User: The target is a bacterial protein with a cupin 2 conserved barrel domain, and the binder is a 75-residue minibinder.

Target sequence: MENGEKRFRQICLKDKTAYIRAEGGNVGYWQNSHYHKSIREVYIVQKGMILLAQYIEGNTKINRVEKGKIFNVEPNVPHNVYMYPNTVLHTVKYGEVEEYDWQEFKELDNILKNKTMEELKKYIQ

Starting binder: MSEKKMPALVKSAQEGYEKLEAKGNLRLAERFTLRFLKKFVKRMEKNSSPEMREALQDFLEVLDEQLKKLEEDEQ

Predicted complex (target, then binder):
Amino acid sequence: MENGEKRFRQICLKDKTAYIRAEGGNVGYWQNSHYHKSIREVYIVQKGMILLAQYIEGNTKINRVEKGKIFNVEPNVPHNVYMYPNTVLHTVKYGEVEEYDWQEFKELDNILKNKTMEELKKYIQ
Amino acid sequence: MSEKKMPALVKSAQEGYEKLEAKGNLRLAERFTLRFLKKFVKRMEKNSSPEMREALQDFLEVLDEQLKKLEEDEQ
Repeated sequence: MENGEKRFRQICLKDKTAYIRAEGGNVGYWQNSHYHKSIREVYIVQKGMILLAQYIEGNTKINRVEKGKIFNVEPNVPHNVYMYPNTVLHTVKYGEVEEYDWQEFKELDNILKNKTMEELKKYIQ
Repeated sequence: MSEKKMPALVKSAQEGYEKLEAKGNLRLAERFTLRFLKKFVKRMEKNSSPEMREALQDFLEVLDEQLKKLEEDEQ
């Protein structure tokens, strides 16, 4: 990746699960906002930190997720991840895991990607 | 009749977590989730490349560490 990110991904369609290991690069960045119709996700940080943004009932809520925390995202909840530099993140997806259950949600991107980190702090829980 | 069924591992994880969360026992729900994730790692590891298997073993170590932390906090 141009931002230095590395991803290791494996899907098991038989078990309806997927695993992603993401290694952040040298700069922090937002991924892309999306939701899934039938997939739950579990985020576990091994090293570093992420911000996990969710769009719930018209509100943007951001949580810091670092080592020791387990964070779940429910189906139909638009979300995004800010990867801090040098972060190692494990993500498990389970449910009706299919290659194309990924729905773009630009409204959350517009909120997140047009703000400085200072401005985003007021959304952090 | 041909019906697409949710695999037992995934169905068990969804139902178990929801039941524990509904009871308001967040520590038990976290422990359940971590144990589910260990089962998931062991299943996925069986058909993984050596490189992915290393990533999954790293993940398993994180899961074990977090489970141990939860158990220590109970004492």

What is the site like?

Model: The binder's three helices lie across strands carrying the target's Tyr19, Ile44, Val92 and Tyr94, bordered by its polar Gln10, Asp15, Arg21 and Arg40. Every structure and outcome here comes from computational prediction, with no lab measurement.

User: Take E30Q and L56S. The binder's Glu30 touches target Ile70, and its Leu56 meets target Tyr19. Should this design bind worse than the running best, for now the starting binder?

Model: Yes, it is predicted to be far worse. Gln30 only grazes Ile70, and Ser56 loses Tyr19. A small polar serine probably cannot cover that ring, though either mutation could contribute.

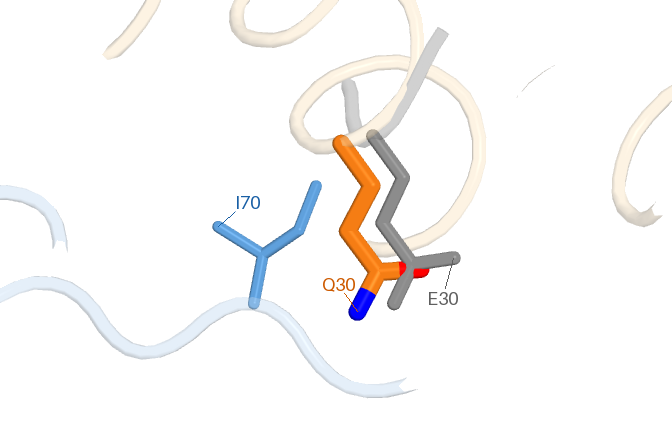
E30Q beside target Ile70, with old side chains gray, new ones orange and target residues blue. Only one of the repeated predictions is pictured each time, with dashes for its possible hydrogen bonds; only those that persist from model to model count as bonds in the text.

User: What is your verdict on V10E, Y17N, E30V and Q66R? The original residues meet the target's Tyr94, Asn72 (faintly), Ile70 and Gly68, respectively.

Model: A large predicted hindrance. No reliable binding arrangement emerges, so contacts cannot explain the loss.

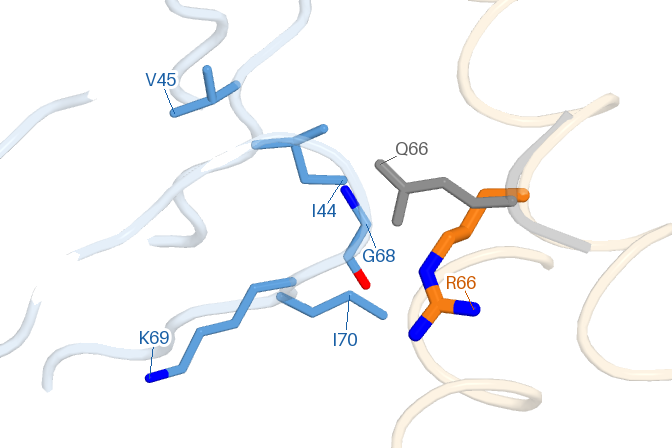
Q66R laid onto the earlier pose, near target Ile44, Gly68 and Ile70.

User: Evaluate V10Q, T33Q, M44A and E51P. In order, these replace contacts with target Tyr94; Val42; Gln10, Ala18 and Tyr19; and Phe8.

Model: Equivalent in the prediction, so the starting binder stays. The binder's Gln10 adds hydrogen bonds to target Thr17 and the nearby backbone, and its Gln33 bonds to target Asn72. Ala44 keeps only a backbone hydrogen bond, and Pro51 disengages. Polar gains may offset lost packing.

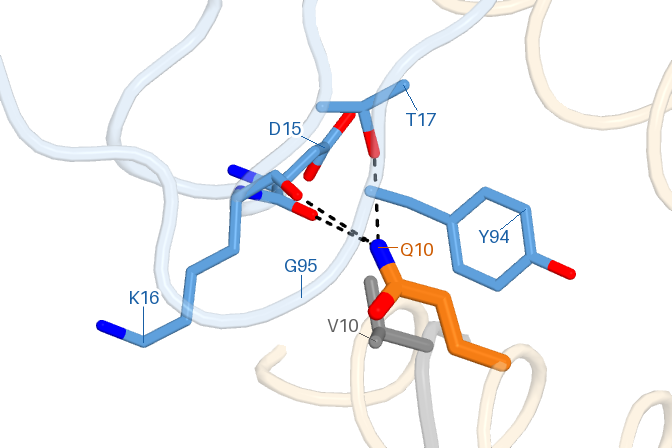
V10Q among target Asp15, Lys16, Thr17 and Tyr94.

User: Do P7E, F36W, L37M and F59Y improve binding? Pro7 touches target Asp15 and Lys16, Phe36 meets Tyr94, Leu37 meets Val92, and Phe59 spans Tyr19, Ile44, His90 and Val92.

Model: No, predicted binding declines sharply, with no dependable placement on the target. Tyrosine's hydroxyl might suit that largely nonpolar patch poorly, but no mutation can be singled out.

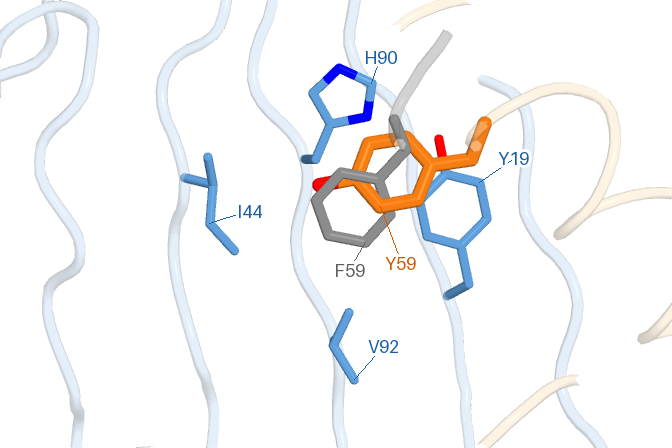
F59Y with target Tyr19, Ile44, His90 and Val92.

User: Which way do F40I and F59V push binding? Phe40 covers target Thr17, Ala18, Tyr19 and Val92, sharing the last two with Phe59.

Model: Far downward, as modelled. The binder's Ile40 keeps target Thr17 and Val92, while its Val59 reaches only His90. Both lose target Tyr19, suggesting that the shorter side chains leave this patch underfilled.

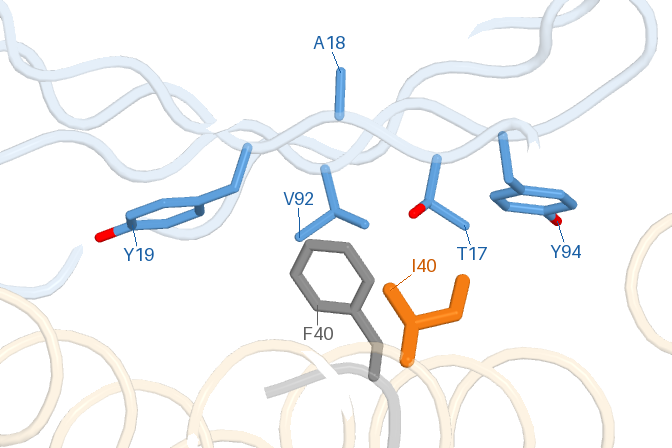
F40I near target Thr17, Ala18, Tyr19 and Val92.

User: Should L56A with F59V bind worse? Both original residues lean against target Tyr19.

Model: Yes, much worse by prediction. The binder's Ala56 has no lasting contact, and Val59 again holds only target His90. Binder Ala55 now touches Tyr19, but a methyl group seems a poor substitute for the missing bulk.

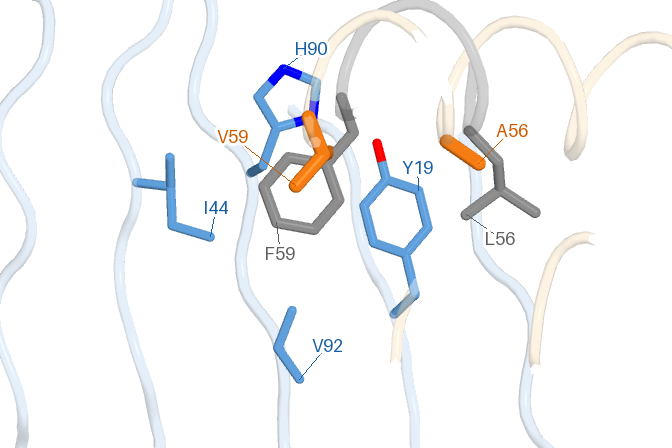
F59V and L56A beside target Tyr19, Ile44, His90 and Val92.

User: Are V10K, E30V, M44T and F59S a help or a hindrance? The originals contact target Tyr94; Ile70; Gln10, Ala18 and Tyr19; and the patch from Tyr19 to Val92.

Model: A severe hindrance is predicted, and the binder sits differently. Its Lys10 and Thr44 disengage, Val30 just brushes target Val92, and Ser59 hydrogen-bonds to target Tyr19. That bond probably cannot replace broad hydrophobic contact.

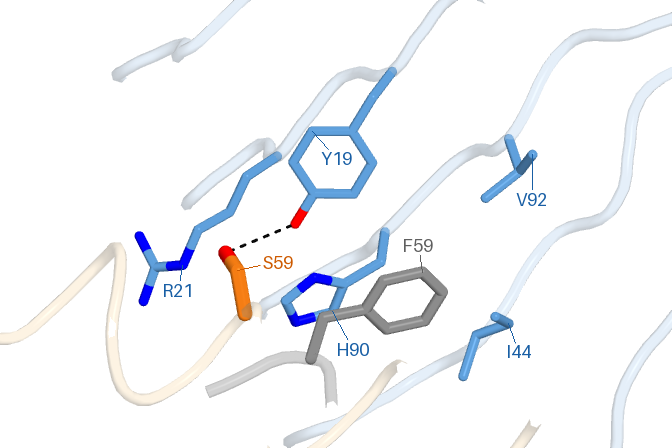
F59S near target Tyr19, Arg21, Ile44, His90 and Val92.

User: How do you rate F40L with A55H? Phe40 covers target Thr17, Ala18, Tyr19 and Val92, while Ala55 skims Tyr19, Arg21 and His90.

Model: A better binder by prediction, and both mutations enter the running best. Leu40 retains target Thr17 and Val92, while His55 rests against target Phe8 and Arg21. Histidine's ring plausibly fills space that alanine leaves open, though neither mutation is tried alone.

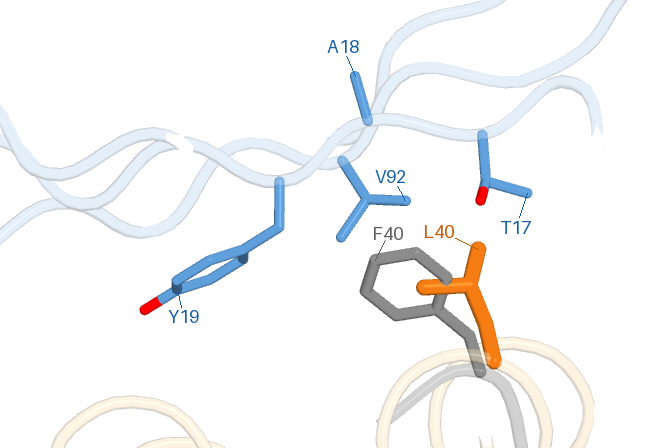
F40L beside target Thr17, Ala18, Tyr19 and Val92.

User: Is binding improved by F36Y, L40I, M44F and D58H? Phe36 meets target Tyr94, Leu40 meets Thr17 and Val92, Met44 spans Gln10 and Thr17 through Tyr19, and Asp58 bonds with Arg21 and Gln46.

Model: No, predicted binding is on a par, in a different pose, and the running best stands. The binder's Tyr36 and His58 disengage, and Ile40 keeps only target Val92. Phe44 extends to target Cys12, so its broad ring may compensate.

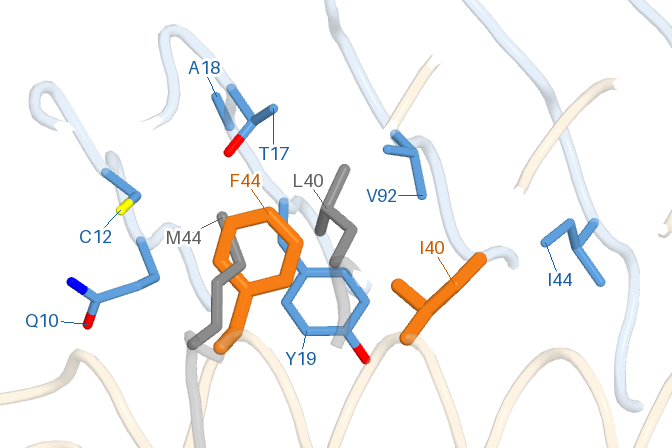
M44F and L40I with target Gln10, Cys12, Tyr19 and Val92.

User: Where do L34M and L37Y take binding? Leu34 rests on target Ile70, and Leu37 on Val92.

Model: Downward, in the prediction. Met34 keeps Ile70, but Tyr37 trades Val92 for target Val42, Tyr94 and a hydrogen bond to Asn72. The binder's Tyr17 loses its own bond to Asn72, so the new ring may displace an existing partner.

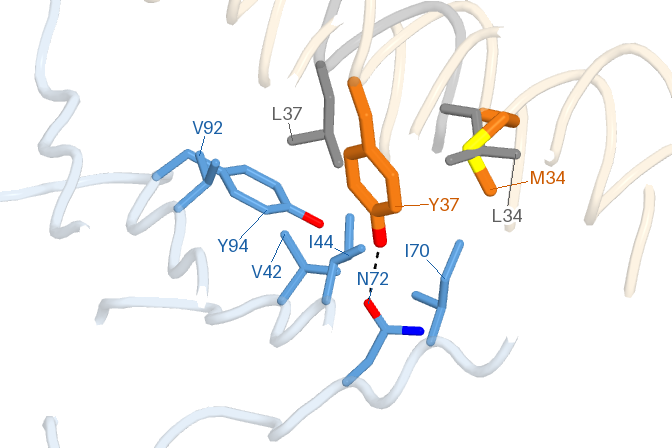
L37Y and L34M near target Val42, Ile70, Asn72, Val92 and Tyr94.

User: Should Q14N, E21R, L34I and E51N weaken binding? The originals touch target Tyr94, sit near the like-charged Glu74, touch Ile70 and touch Phe8, respectively.

Model: No, it should stay about the same, so none is kept. The binder's Asn14 adds a hydrogen bond to target Arg40, and its Arg21 forms a salt bridge with target Glu74. Ile34 keeps its contact, while Asn51 loses Phe8. Exposed polar pairs may gain little because water competes for them.

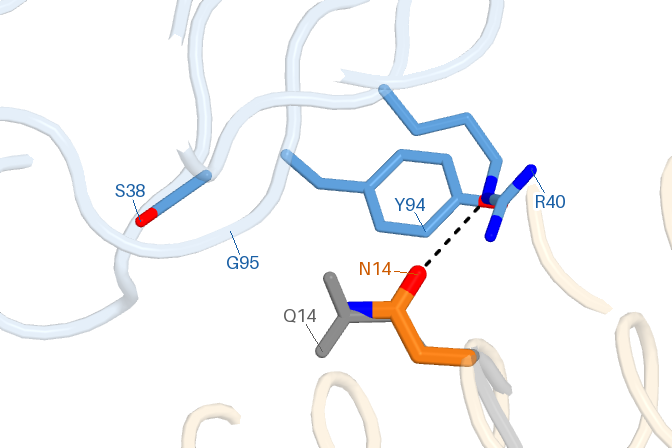
Q14N beside target Arg40 and Tyr94.

User: What is the verdict on M6A, Y17F, S48N and V62L? Met6 touches target Asp15 and Thr17, Tyr17 hydrogen-bonds to Asn72, Ser48 does so to Gln10, and Val62 touches Gln46.

Model: A predicted hindrance. The binder's Asn48 preserves its bond and Leu62 adds target Ile44, but Ala6 and Phe17 lose their partners. Removing methionine's reach and tyrosine's hydroxyl probably loosens the first helix.

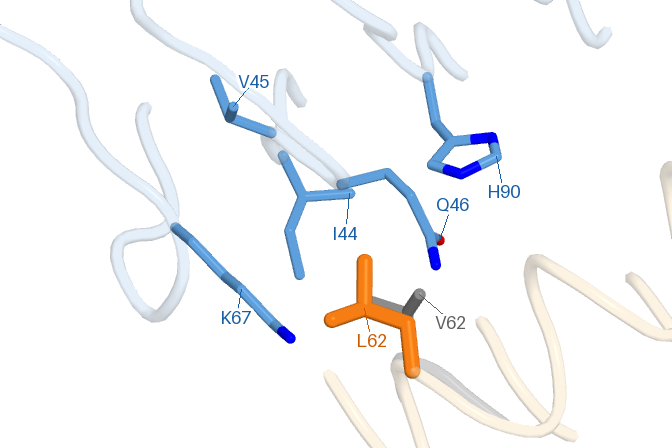
V62L near target Ile44 and Gln46.

User: Evaluate Q14T, L34V, S48A and M52P. These replace contacts with target Tyr94; Ile70; Gln10; and Phe8, Arg9, Gln10 and Tyr19.

Model: A worse binder, as computed. The binder's Thr14, Val34 and Ala48 hardly reach their partners, and Pro52 keeps only target Phe8. Shortening these side chains likely thins the interface, and proline may also disturb the third helix.

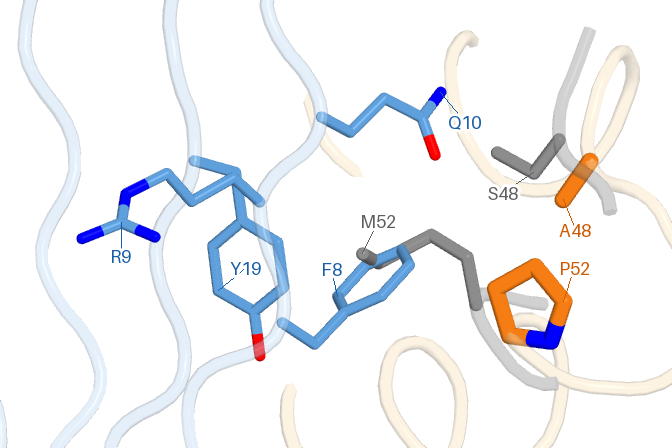
M52P and S48A beside target Phe8, Arg9, Gln10 and Tyr19.

User: Do T33E and M44L improve on the running best? Thr33 touches target Val42, while Met44 lies along Gln10 and Thr17 through Tyr19.

Model: No, predicted binding is level, and neither is kept. The binder's Glu33 adds hydrogen bonds to target Asn72 and Tyr94, while Leu44 retains only target Gln10. The added bonds may balance the reduced packing.

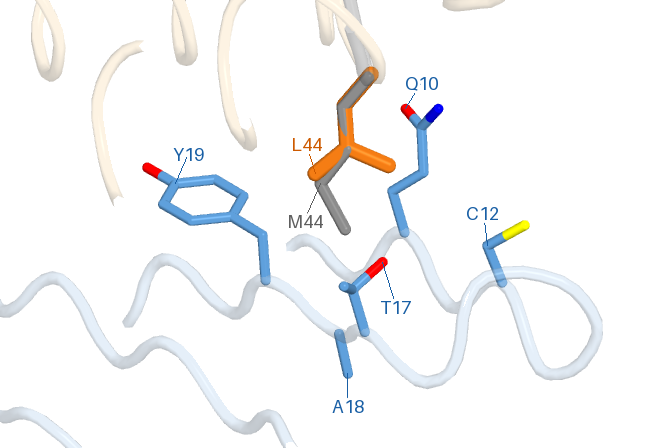
M44L with target Gln10, Cys12, Thr17, Ala18 and Tyr19.

User: In which direction do E21Y and F36Y move binding? Glu21 sits near target Glu74, and Phe36 against Tyr94.

Model: Downward, by prediction. The binder's Tyr21 finds no partner, Tyr36 only skims target Thr17 and Tyr94, and Leu40 loses target Val92. The added hydroxyl at 36 may unsettle packing, although F36Y also appears in a design with level predicted binding.

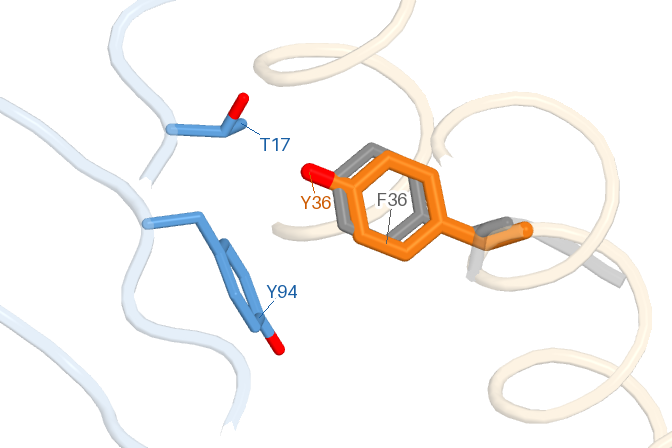
F36Y near target Thr17 and Tyr94.

User: Should S48Q with H55Y bind worse? Ser48 hydrogen-bonds to target Gln10, and His55 contacts Phe8 and Arg21.

Model: Yes, far worse in the prediction. Tyr55 keeps both partners, but Gln48 loses its bond. The binder's Leu40 also loses target Val92, and Met44 its backbone bond to Gln10. The larger side chains may nudge the second helix out of place.

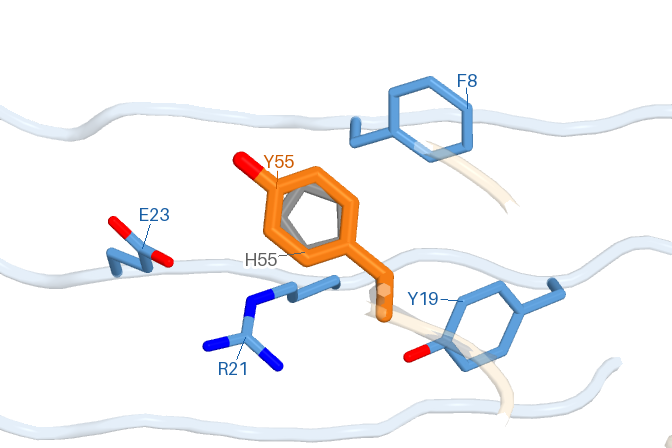
H55Y among target Phe8, Tyr19, Arg21 and Glu23.

User: Do P7M, Y17F, E18D and L34H help? Pro7 touches target Asp15, Tyr17 bonds to Asn72, Glu18 pairs with Arg40, and Leu34 touches Ile70.

Model: They are a predicted hindrance. Met7 shifts to target Lys16, while Asp18 and His34 keep their partners. The binder's Phe17 touches Asn72 but cannot hydrogen-bond, which may matter, as may the contacts its Glu30 and Thr33 lose.

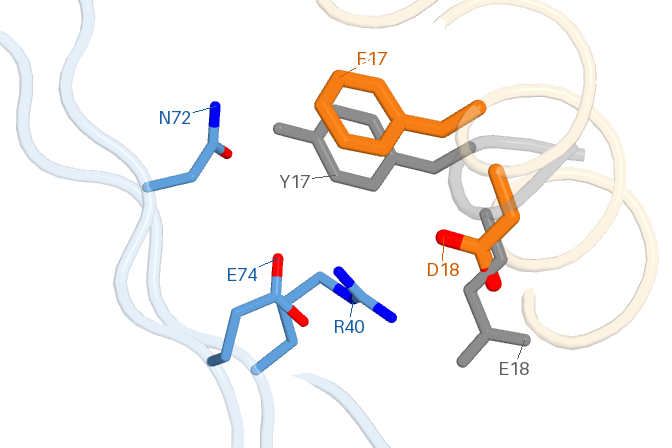
Y17F and E18D near target Arg40, Asn72 and Glu74.

User: How do P7K, Q14A, N47T and E74M compare? Pro7 touches target Asp15, Gln14 meets Tyr94, Asn47 grazes Gln10, and the binder's Glu74 has no regular partner.

Model: They give a better predicted binder, which becomes the running best. The binder's Lys7 meets target Lys14, its Ala14 meets target Arg40, and its Thr47 hydrogen-bonds to target Gln10, while Met74 stays unengaged. Threonine's hydroxyl may help secure the second helix, but the credit belongs to the group.

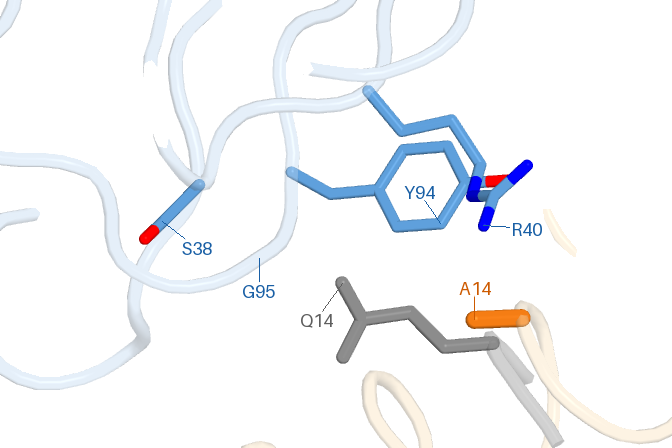
Q14A beside target Arg40 and Tyr94.

User: Which design is best overall?

Model: That last one, which carries P7K, Q14A, F40L, N47T, A55H and E74M and has a confidently predicted interface.

Final binder: MSEKKMKALVKSAAEGYEKLEAKGNLRLAERFTLRFLKKLVKRMEKTSSPEMREHLQDFLEVLDEQLKKLEEDMQ

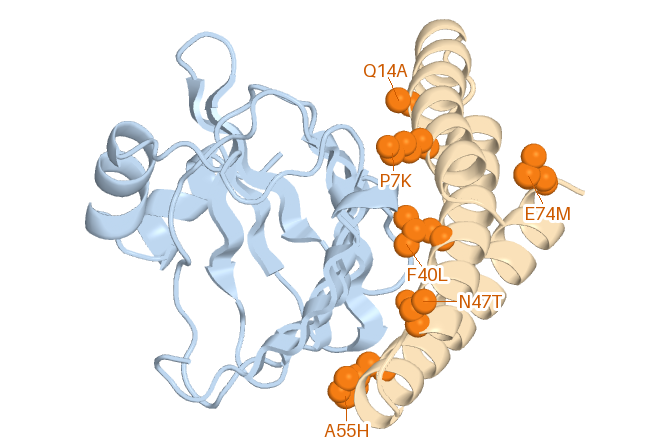
The final complex, with the target pale blue, the binder pale orange and side chains that differ from the start as orange spheres.

User: What does this target want from a binder?

Model: The predictions favor substantial hydrophobic side chains over the target's Tyr19, Ile44 and Val92, supplied by the binder's Leu37, Leu40, Met52, Leu56 and Phe59. Every design that changes Leu56 or Phe59 fares far worse, though always alongside other mutations. Binder position 44 seems more tolerant, with alanine, leucine and phenylalanine all appearing in level designs.

Around that core, they favor binder His55 against target Phe8 and Arg21, small hydroxyl-bearing Thr47 and Ser48 at target Gln10, and binder Tyr17 bonding to target Asn72. They argue against shrinking the core, removing the hydroxyl at binder position 17, placing tyrosine at binder positions 37 or 55, and counting on extra polar contacts alone to improve binding.